Interviewer: The target is a bacterial agmatine deiminase family protein.

Target sequence: MITGNQTNTVYTSALLHTDARFSNASQALISILDRHGISHKQIQETKDIWCRDYMPLQVSQGKLVQFRYEPFYLKDDLHLQSDPKEVCEANNLKARFSHINLDGGNVVTWVDRAIITDRVFRENPAYTSRTKLISEIEELLGAEVIVIPHIKFDMTGHADGLVRFVDRNTLLGNDREMEYKYWKSGINKVLQEHQLAYIDIPFFEHKISKNTDHAIGCYINFLELGNLIILPVFELTGNKDNEALRLFQQLYPDRNIETLNYNDVALHGGLLNCTTWTIQE

Starting binder: MTKQEYGYLFVVFALENNIEFTDEILELIAAVEGGNFGKREIQKIESLLDDETFERFDKFVDERER

Folding the sequences together gives this model.
């Protein structure tokens, strides 16, 4: 599969740029991309800004796989559900379509490996065999699928809020001492079974009355685009921005690391990875 | 599920199972009612319930997760 360090073009929903709530975040993102000479394009015919979820996965240059996009959390909000066939057609994208229900944000990739949360089993109840479902995904992606536990208390249960690859055998992930006990136990079992290293990165909880499902504090939801990394920063009381930046500079000494306050987007449940679709053109 | 939905399920479970309303349990209930039931509150539930009761609560939640 094409991994974030091999990508050279970023897409964002046109709605990220036209919605007044996101005006400052979208302008700041474009400013960074322009300074680095990064090709960026807008996706037409989208229903929301979370394009990572409904856009296809890139297996190789010129080869896209599009899963069915029918997320459980949009059941009562179908007006926010983008149609992948309409989106691909409107944006001149050719993809191999699958009936397997799988959101793009639930797939984290490294060349011949993909991590998906066990949310995928609940999304595909017609598959009575978990092994058969996973084997079909592996064939479509040309990659080994490693299943991790989802966060039960998360609107989406997606992998891109939990872990990212540093390399084939090393993950970044939320600090396990700060995560839920069941998730720490589950991820540690997967790490042992697959001989994966895990680097704990900072995150923090920020309290907003009547909004407990926002993405503030989630440093793992960064943008990787070729040699560029855009790390979210929050600039709020109790933040870990400096700790996260120092760690990323140590992990990625040869990358260009930018920081971006993306709080206007984070208030709505996602960050840089969630609002971007990256490819190798 | 959202954290508030999980918090609501905790309140329902606590009432139906006659969980003792200690100061800590009352603080969790107040957080649900105030719309402030987040990660820290969720992590407290496991420490405040014995293992058998927590397993019953975890099953109660699983039966209601979409």
């Amino acid at each position: 599969m094409i991994t974030g360090n091999q990508t050279n073009t970023v897409y964002t929903s046109a709605l990220l740029h036209t919605d007044a709530r996101f005006s400052n975040a979208s302008q700041a993102l474009i400013s960074i991309l322009d300074r680095h000479g990064i090709s960026h394009k807008q996706i037409q015919e989208t229903k929301d800004i979370w394009c990572r979820d409904y856009m296809p996965l890139q297996v190789s240059q010129g080869k896209l796989v599009q899963f069915r996009y029918e997320p459980f959390y949009l059941k009562d909000d179908l007006h926010l559900q983008s149609d992948p066939k309409e989106v691909c057609e409107a944006n001149n994208l050719k993809a191999r379509f699958s009936h397997i229900n799988l959101d793009g944000g639930n797939v984290v990739t490294w060349v011949d490996r993909a991590i998906i949360t066990d949310r995928v089993f609940r999304e595909n109840p017609a598959y009575t065999s978990r092994t058969k479902l996973i084997s079909e995904i592996e064939e479509l992606l040309g990659a080994e699928v490693i299943v991790i536990p989802h966060i039960k208390f998360d609107m989406t249960g997606h992998a891109d809020g939990l872990v990212r690859f540093v390399d084939r055998n090393t993950l970044l992930g939320n600090d396990r001492e700060m995560e839920y006990k069941y998730w720490k136990s589950g991820i540690n079992k997967v790490l042992q079974e697959h001989q994966l290293a895990y680097i704990d990165i900072p995150f923090f909880e920020h309290k907003i009355s009547k909004n407990t499902d926002h993405a503030i504090g989630c440093y793992i939801n960064f943008l990787e685009l070729g040699n560029l990394i855009i790390l979210p920063v929050f600039e709020l009381t109790g933040n870990k921005d400096n700790e996260a930046l120092r760690l990323f500079q140590q992990l990625y000494p040869d990358r260009n690391i930018e920081t971006l306050n993306y709080n206007d987007v984070a208030l709505h449940g996602g960050l840089l990875n969630c609002t971007t679709w990256t490819i190798q053109e | 599920m959202t954290k508030q939905e999980y918090g609501y399920l905790f309140v329902v479970f606590a009432l139906e199972n006659n969980i003792e309303f200690t100061d800590e349990i009352l603080e969790l209930i107040a957080a649900v009612e105030g719309g402030n039931f987040g990660k820290r509150e969720i992590q407290k539930i496991e420490s405040l319930l014995d293992d058998e009761t927590f397993e019953r609560f975890d099953k109660f939640v699983d039966e209601r997760e979409r």

Designer: Every structure and every effect on binding here is computed, not measured.

Interviewer: Imagine a design that differs from the starting binder only by R66V. How would its affinity compare?

Designer: Predicted affinity is comparable. At the binder's last position, valine packs against the target's Phe72 and makes a backbone hydrogen bond to Arg119, just as arginine does. Neither contact seems to need the charge. The starting binder remains the parent.

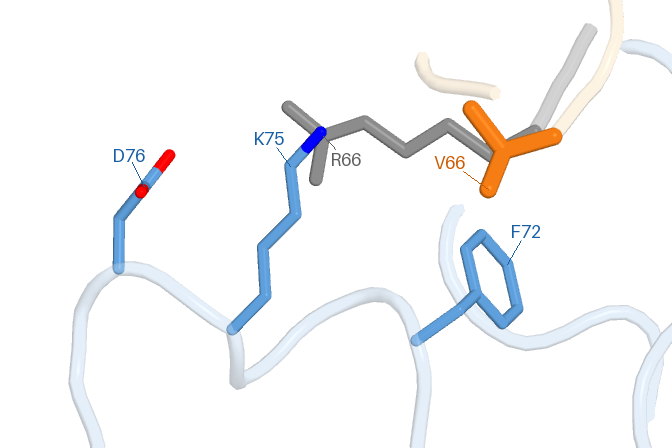
R66V, with the old side chain in gray, the new one in orange, and target residues Phe72, Lys75 and Asp76 in blue. Here and below, any dashes link polar atoms that lie close in one sampled model; only those that persist from model to model count as bonds in the text.

Interviewer: What does E65H, next door, do to affinity?

Designer: It lowers predicted affinity sharply. The binder's Glu65 forms salt bridges with the target's Arg119 and Arg122 and a hydrogen bond to His150. Histidine keeps only a hydrogen bond to Arg119, and binder Asp62 also loses its salt bridge to target Lys152. This positive patch appears to need an acid.

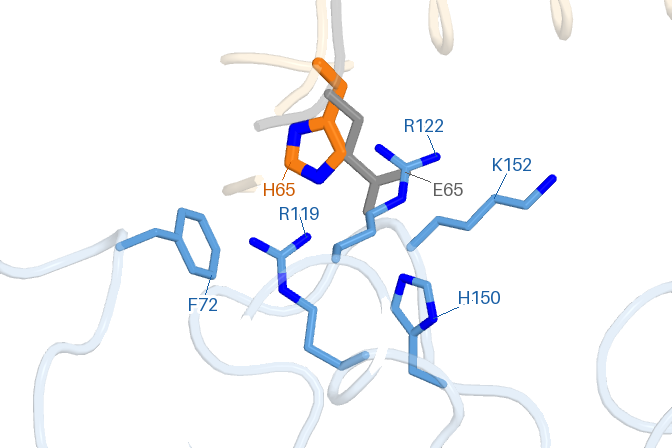
E65H beside target Arg119, Arg122, His150 and Lys152.

Interviewer: If K39S were made, would binding suffer?

Designer: Yes, severely, in the prediction. Lys39, in the binder's third helix, lies against the target's Glu179, Tyr180, Phe203 and Glu205 and pairs its charge with Glu179. Serine hydrogen-bonds to Tyr180 and Glu205, but probably lacks the reach and charge to fill in for lysine. The binder's first three residues lose contacts too.

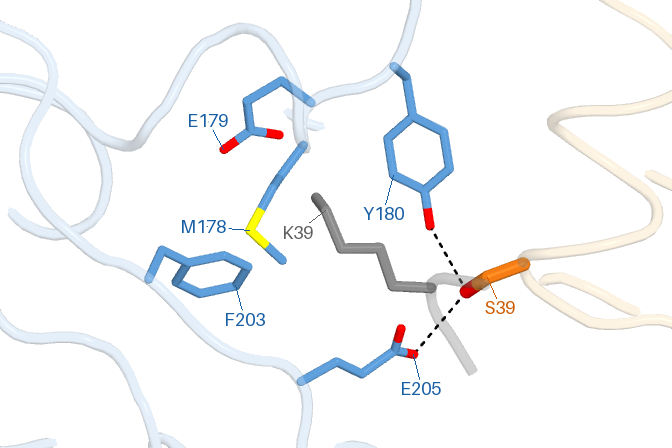
K39S among target Glu179, Tyr180, Phe203 and Glu205.

Interviewer: Does M1I strengthen binding?

Designer: No, modelled binding gets much weaker. The binder's Met1 makes backbone-to-backbone hydrogen bonds with the target's Lys152 and Asp154, whereas isoleucine only grazes that loop. Binder Lys3 and Phe37 also lose contacts with target Thr212. Isoleucine branches close to the backbone, which may hinder the main-chain pairing.

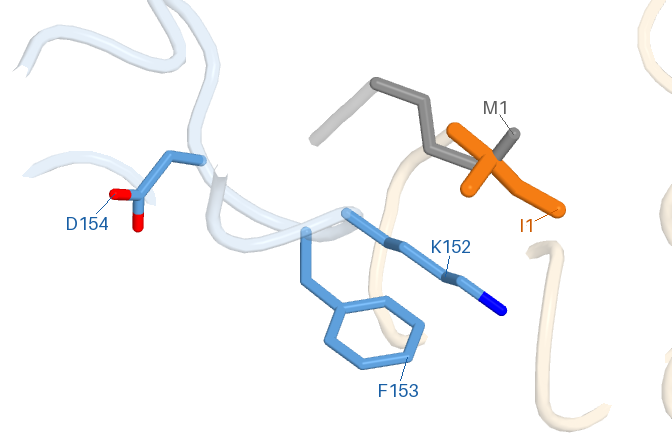
M1I next to target Lys152, Phe153 and Asp154.

Interviewer: Does E46D cost us anything?

Designer: Yes, predicted binding is lost. Both acids, in the binder's third helix, rest against the target's Lys181, but with aspartate the binder shifts. It gains contacts with Lys181 elsewhere, while its first three residues lose some with target Asp154, Thr212 and Asp213. The local contact doesn't explain the shift.

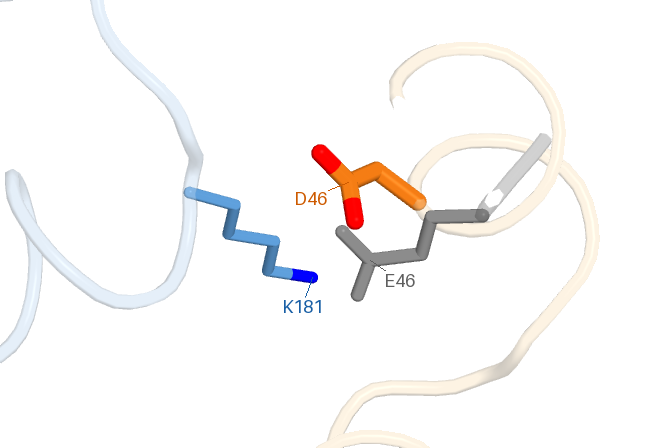
E46D beside target Lys181.

Interviewer: Does R40S weaken or strengthen binding?

Designer: It strengthens it in the model. The binder's Arg40, in the same helix, bonds to the target's Glu205 only through its backbone. Serine keeps that bond and adds hydrogen bonds to Glu205 and Lys207, though binder Asn36 loses one to Lys207. A short hydroxyl seems well placed here, and it removes a positive charge near that lysine. This design becomes the parent.

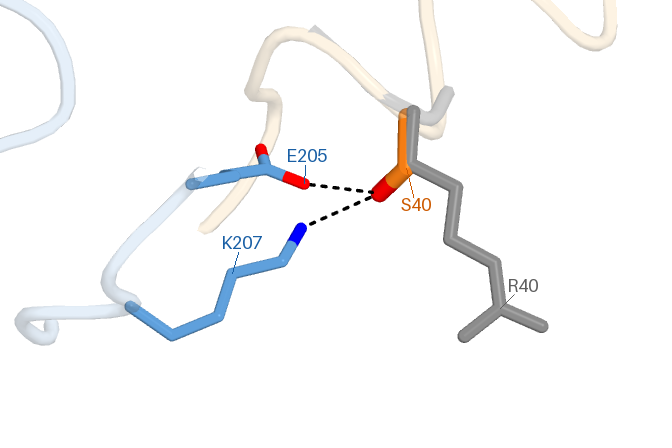
R40S with target Glu205 and Lys207.

Interviewer: Suppose we add only E46S to that parent. How does affinity compare?

Designer: It is predicted to be roughly unchanged. In this parent, binder Glu46 hardly reaches the target's Lys181, and serine makes no lasting contact, so there seems little to lose. Binder Phe37 does drop its backbone bond to target Thr212. The parent keeps glutamate.

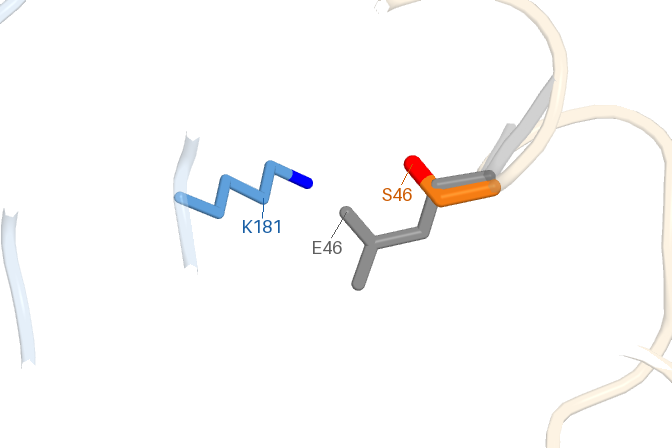
E46S near target Lys181.

Interviewer: What does N36L do to affinity?

Designer: Nothing meaningful, by the prediction. Asn36, in a binder loop, skims the target's loop from Lys207 to Thr212. Leucine packs against Ser209, and binder Gly34 gains a backbone bond to the same residue. These additions apparently count for little, and asparagine stays.

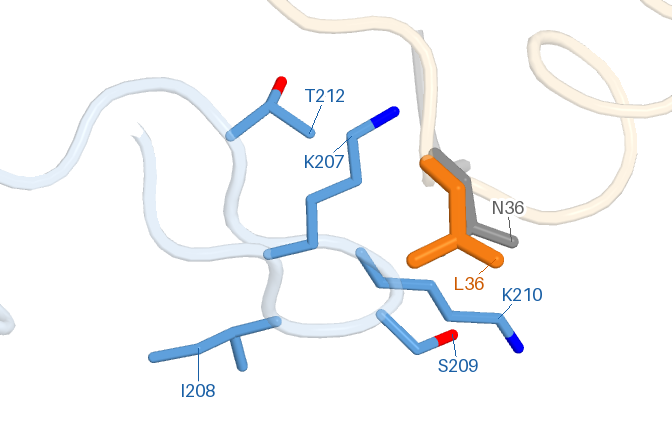
N36L along target Lys207, Ile208, Ser209, Lys210 and Thr212.

Interviewer: Would binding suffer with G38Y?

Designer: No, it is expected to hold steady. The binder's Gly38 makes only glancing contact. Tyrosine packs against the target's Glu205, Lys207, Ile208 and Thr212 and hydrogen-bonds to the backbone of Ile208 and Ser209. But binder Phe37 loses its bond to Thr212 and Lys39 its packing on Glu205, so gains and losses may cancel. Glycine stays.

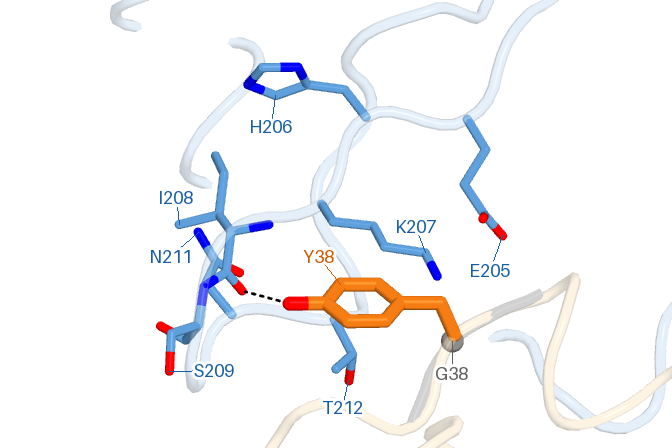
G38Y against target Glu205, Lys207, Ile208, Ser209 and Thr212.

Interviewer: Does Q43E strengthen binding?

Designer: No, predicted binding is far weaker. Gln43, in the binder's third helix, hydrogen-bonds to the backbone of the target's Met178 and Glu179 and packs against Tyr180. Glutamate holds none of these, and the binder shifts. The likely reason is that an amide can donate hydrogen bonds to backbone carbonyls, while a carboxylate cannot and also brings negative charge near Glu179.

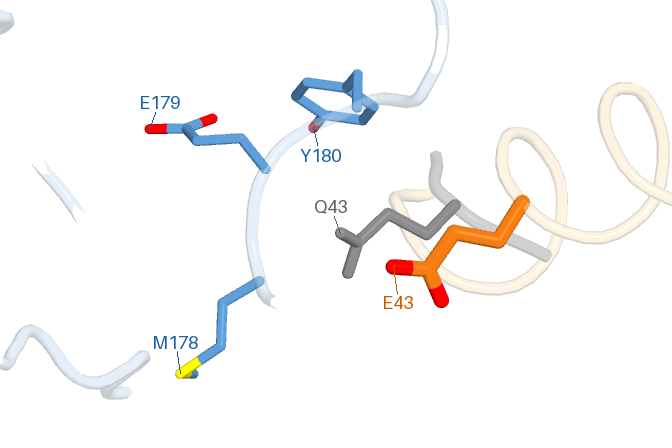
Q43E facing target Met178, Glu179 and Tyr180.

Interviewer: Is there a cost to I42A?

Designer: No, it gains binding in the model. The binder's Ile42 touches the target's Phe153 and Tyr180, and alanine only Phe153. Binder Lys39 sheds some packing as well. In exchange, binder Met1 bonds to the backbone of target Met155, Tyr6 packs against target Lys152, and Asn36 bonds to the backbone of target Lys210. Less bulk may let the binder settle better. This is the new parent, carrying R40S and I42A.

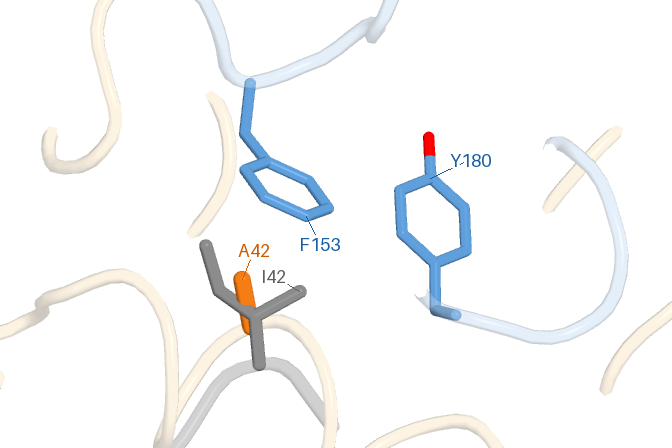
I42A beside target Phe153 and Tyr180.

Interviewer: On this parent, does G38Y weaken or strengthen binding?

Designer: Neither, as predicted. Where glycine scarcely touches, tyrosine again lies along the target's Lys207, Ile208 and Thr212 and bonds to that loop's backbone. Binder Phe37 again loses its bond to Thr212, and Lys3 trades a bond to target Phe153 for one to Thr212. The ring fits without evident benefit, so it isn't kept.

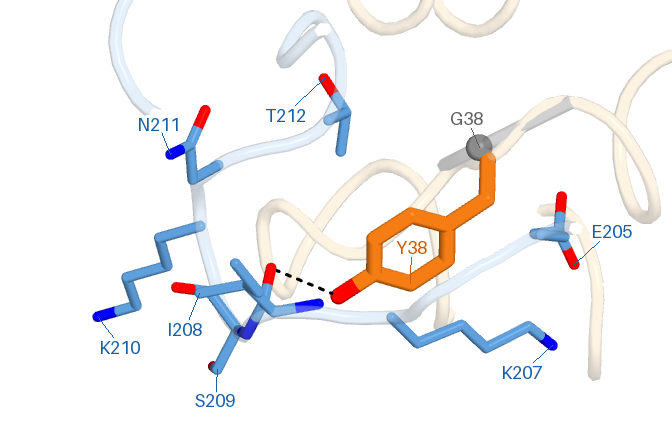
G38Y with target Lys207, Ile208, Ser209 and Thr212.

Interviewer: Picture the parent with just T2S. How does its affinity compare?

Designer: Computed affinity is about the same. Near the binder's N-terminus, Thr2 packs against the target's Met155 and Asp213, while serine keeps only Met155. The methyl group seems dispensable, but removing it gains nothing, so threonine remains.

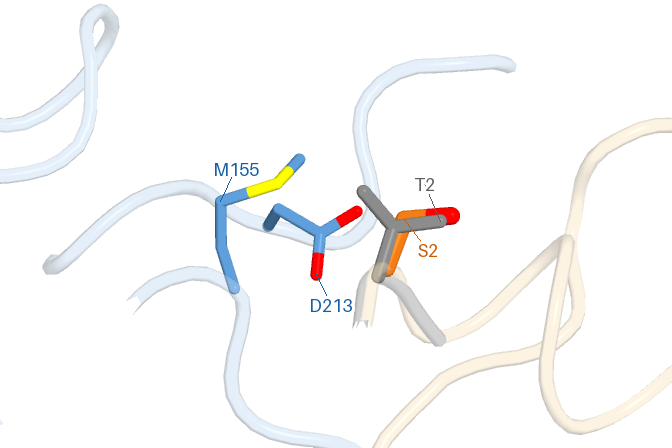
T2S next to target Met155 and Asp213.

Interviewer: What does E46S do to affinity now?

Designer: It raises predicted affinity. Here binder Glu46 packs against the target's Lys181 and bonds to its backbone. Serine instead packs against Tyr182, and binder Gln43 gains contact with target Phe153. The same replacement is neutral before I42A, so the two smaller side chains may together let the helix seat better. Shortening alone isn't enough, given aspartate's result on the starting binder. The parent now includes E46S.

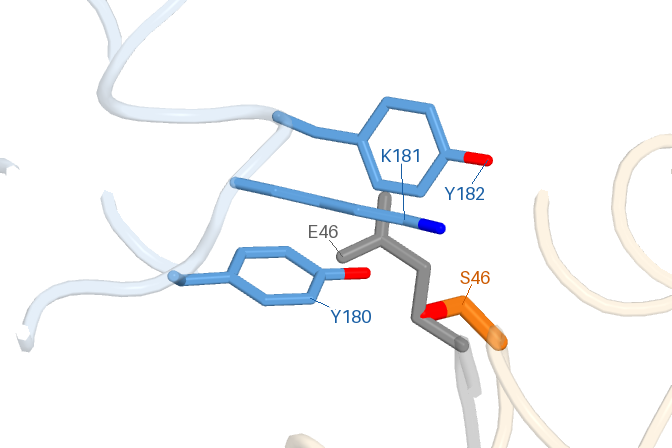
E46S near target Tyr180, Lys181 and Tyr182.

Interviewer: If we make L48A, does binding suffer?

Designer: No, the prediction holds steady. Neither leucine nor alanine at this position in the binder's third helix makes a consistent contact with the target, which probably explains it. The parent keeps leucine.

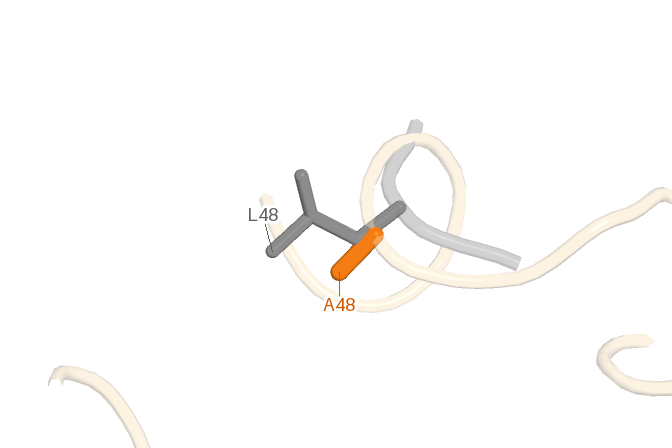
L48A, with no target residue close enough to be drawn.

Interviewer: Does E41D strengthen binding?

Designer: No, modelled binding stays about the same. The binder's Glu41 forms a salt bridge with the target's Lys207 but sits near the like charge of Glu205. Aspartate keeps the bridge and avoids that close approach, while binder Asn36 and Ser40 each lose a hydrogen bond. It looks like an even trade, and glutamate stays.

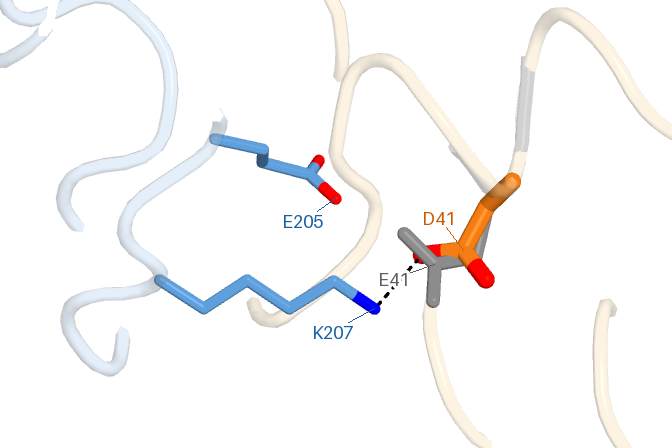
E41D with target Glu205 and Lys207.

Interviewer: Does G38E cost us anything?

Designer: Yes, a great deal of predicted binding. Where the binder's glycine only brushes the target's Glu205, Lys207 and Thr212, glutamate packs against all three without forming a salt bridge. Binder Lys3 loses contacts with target Phe153 and Asp213, and Asn36 its bond to target Ser209. Since tyrosine is tolerated on earlier parents, charge near Glu205 is a likelier cause than size.

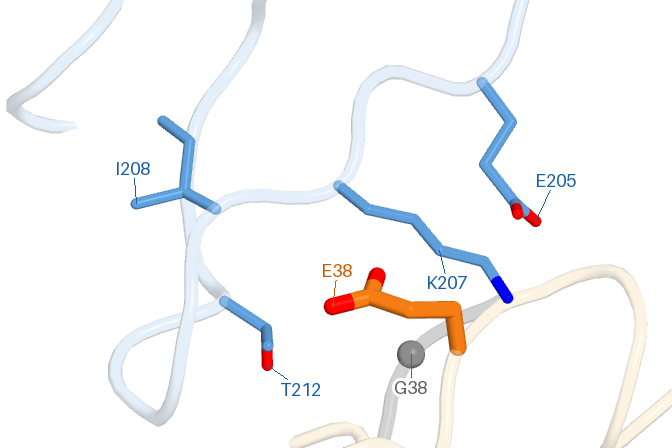
G38E among target Glu205, Lys207, Ile208 and Thr212.

Interviewer: Which design comes out best overall?

Designer: The one carrying R40S, I42A and E46S, all in the third helix. It is predicted to bind far better than the starting binder, with a confidently modelled interface.

Its sequence: MTKQEYGYLFVVFALENNIEFTDEILELIAAVEGGNFGKSEAQKISSLLDDETFERFDKFVDERER

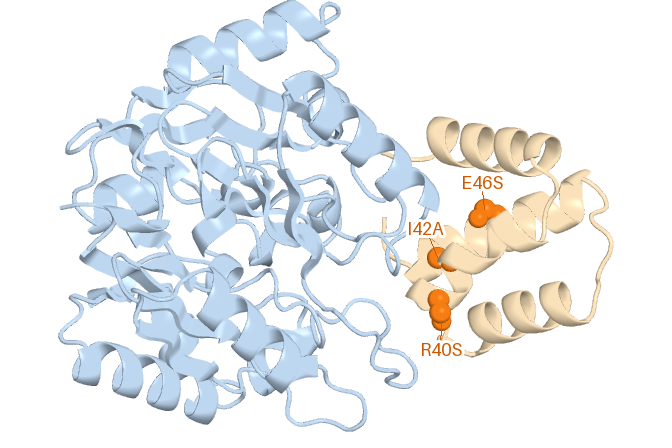
The final complex, with the target in pale blue, the binder in pale orange and the side chains that differ from the start as orange spheres.

Interviewer: What does this target want from a binder?

Designer: The predictions favor an acid at binder position 65, facing the target's Arg119 and Arg122, with Asp58 and Asp62 nearby pairing with target Lys152. At the N-terminus they favor Met1, its backbone paired with the target's Lys152, Asp154 and Met155, while binder Lys3 bridges to target Asp213.

In the third helix, they favor a long, positive Lys39 reaching the target's Glu179 and Phe203, and a neutral Gln43 against target Tyr180. Around those, small side chains do best: serine at 40 for hydrogen bonds to target Glu205 and Lys207, alanine at 42 against Phe153 and, with that alanine present, serine at 46 against Tyr182.

They disfavor glutamate at binder positions 38 and 43, aspartate at 46, isoleucine at 1, and giving up the charged side chains at 39 and 65. Extra contacts along the target's loop from Lys207 to Thr212, from leucine at 36 or tyrosine at 38, bring no predicted gain.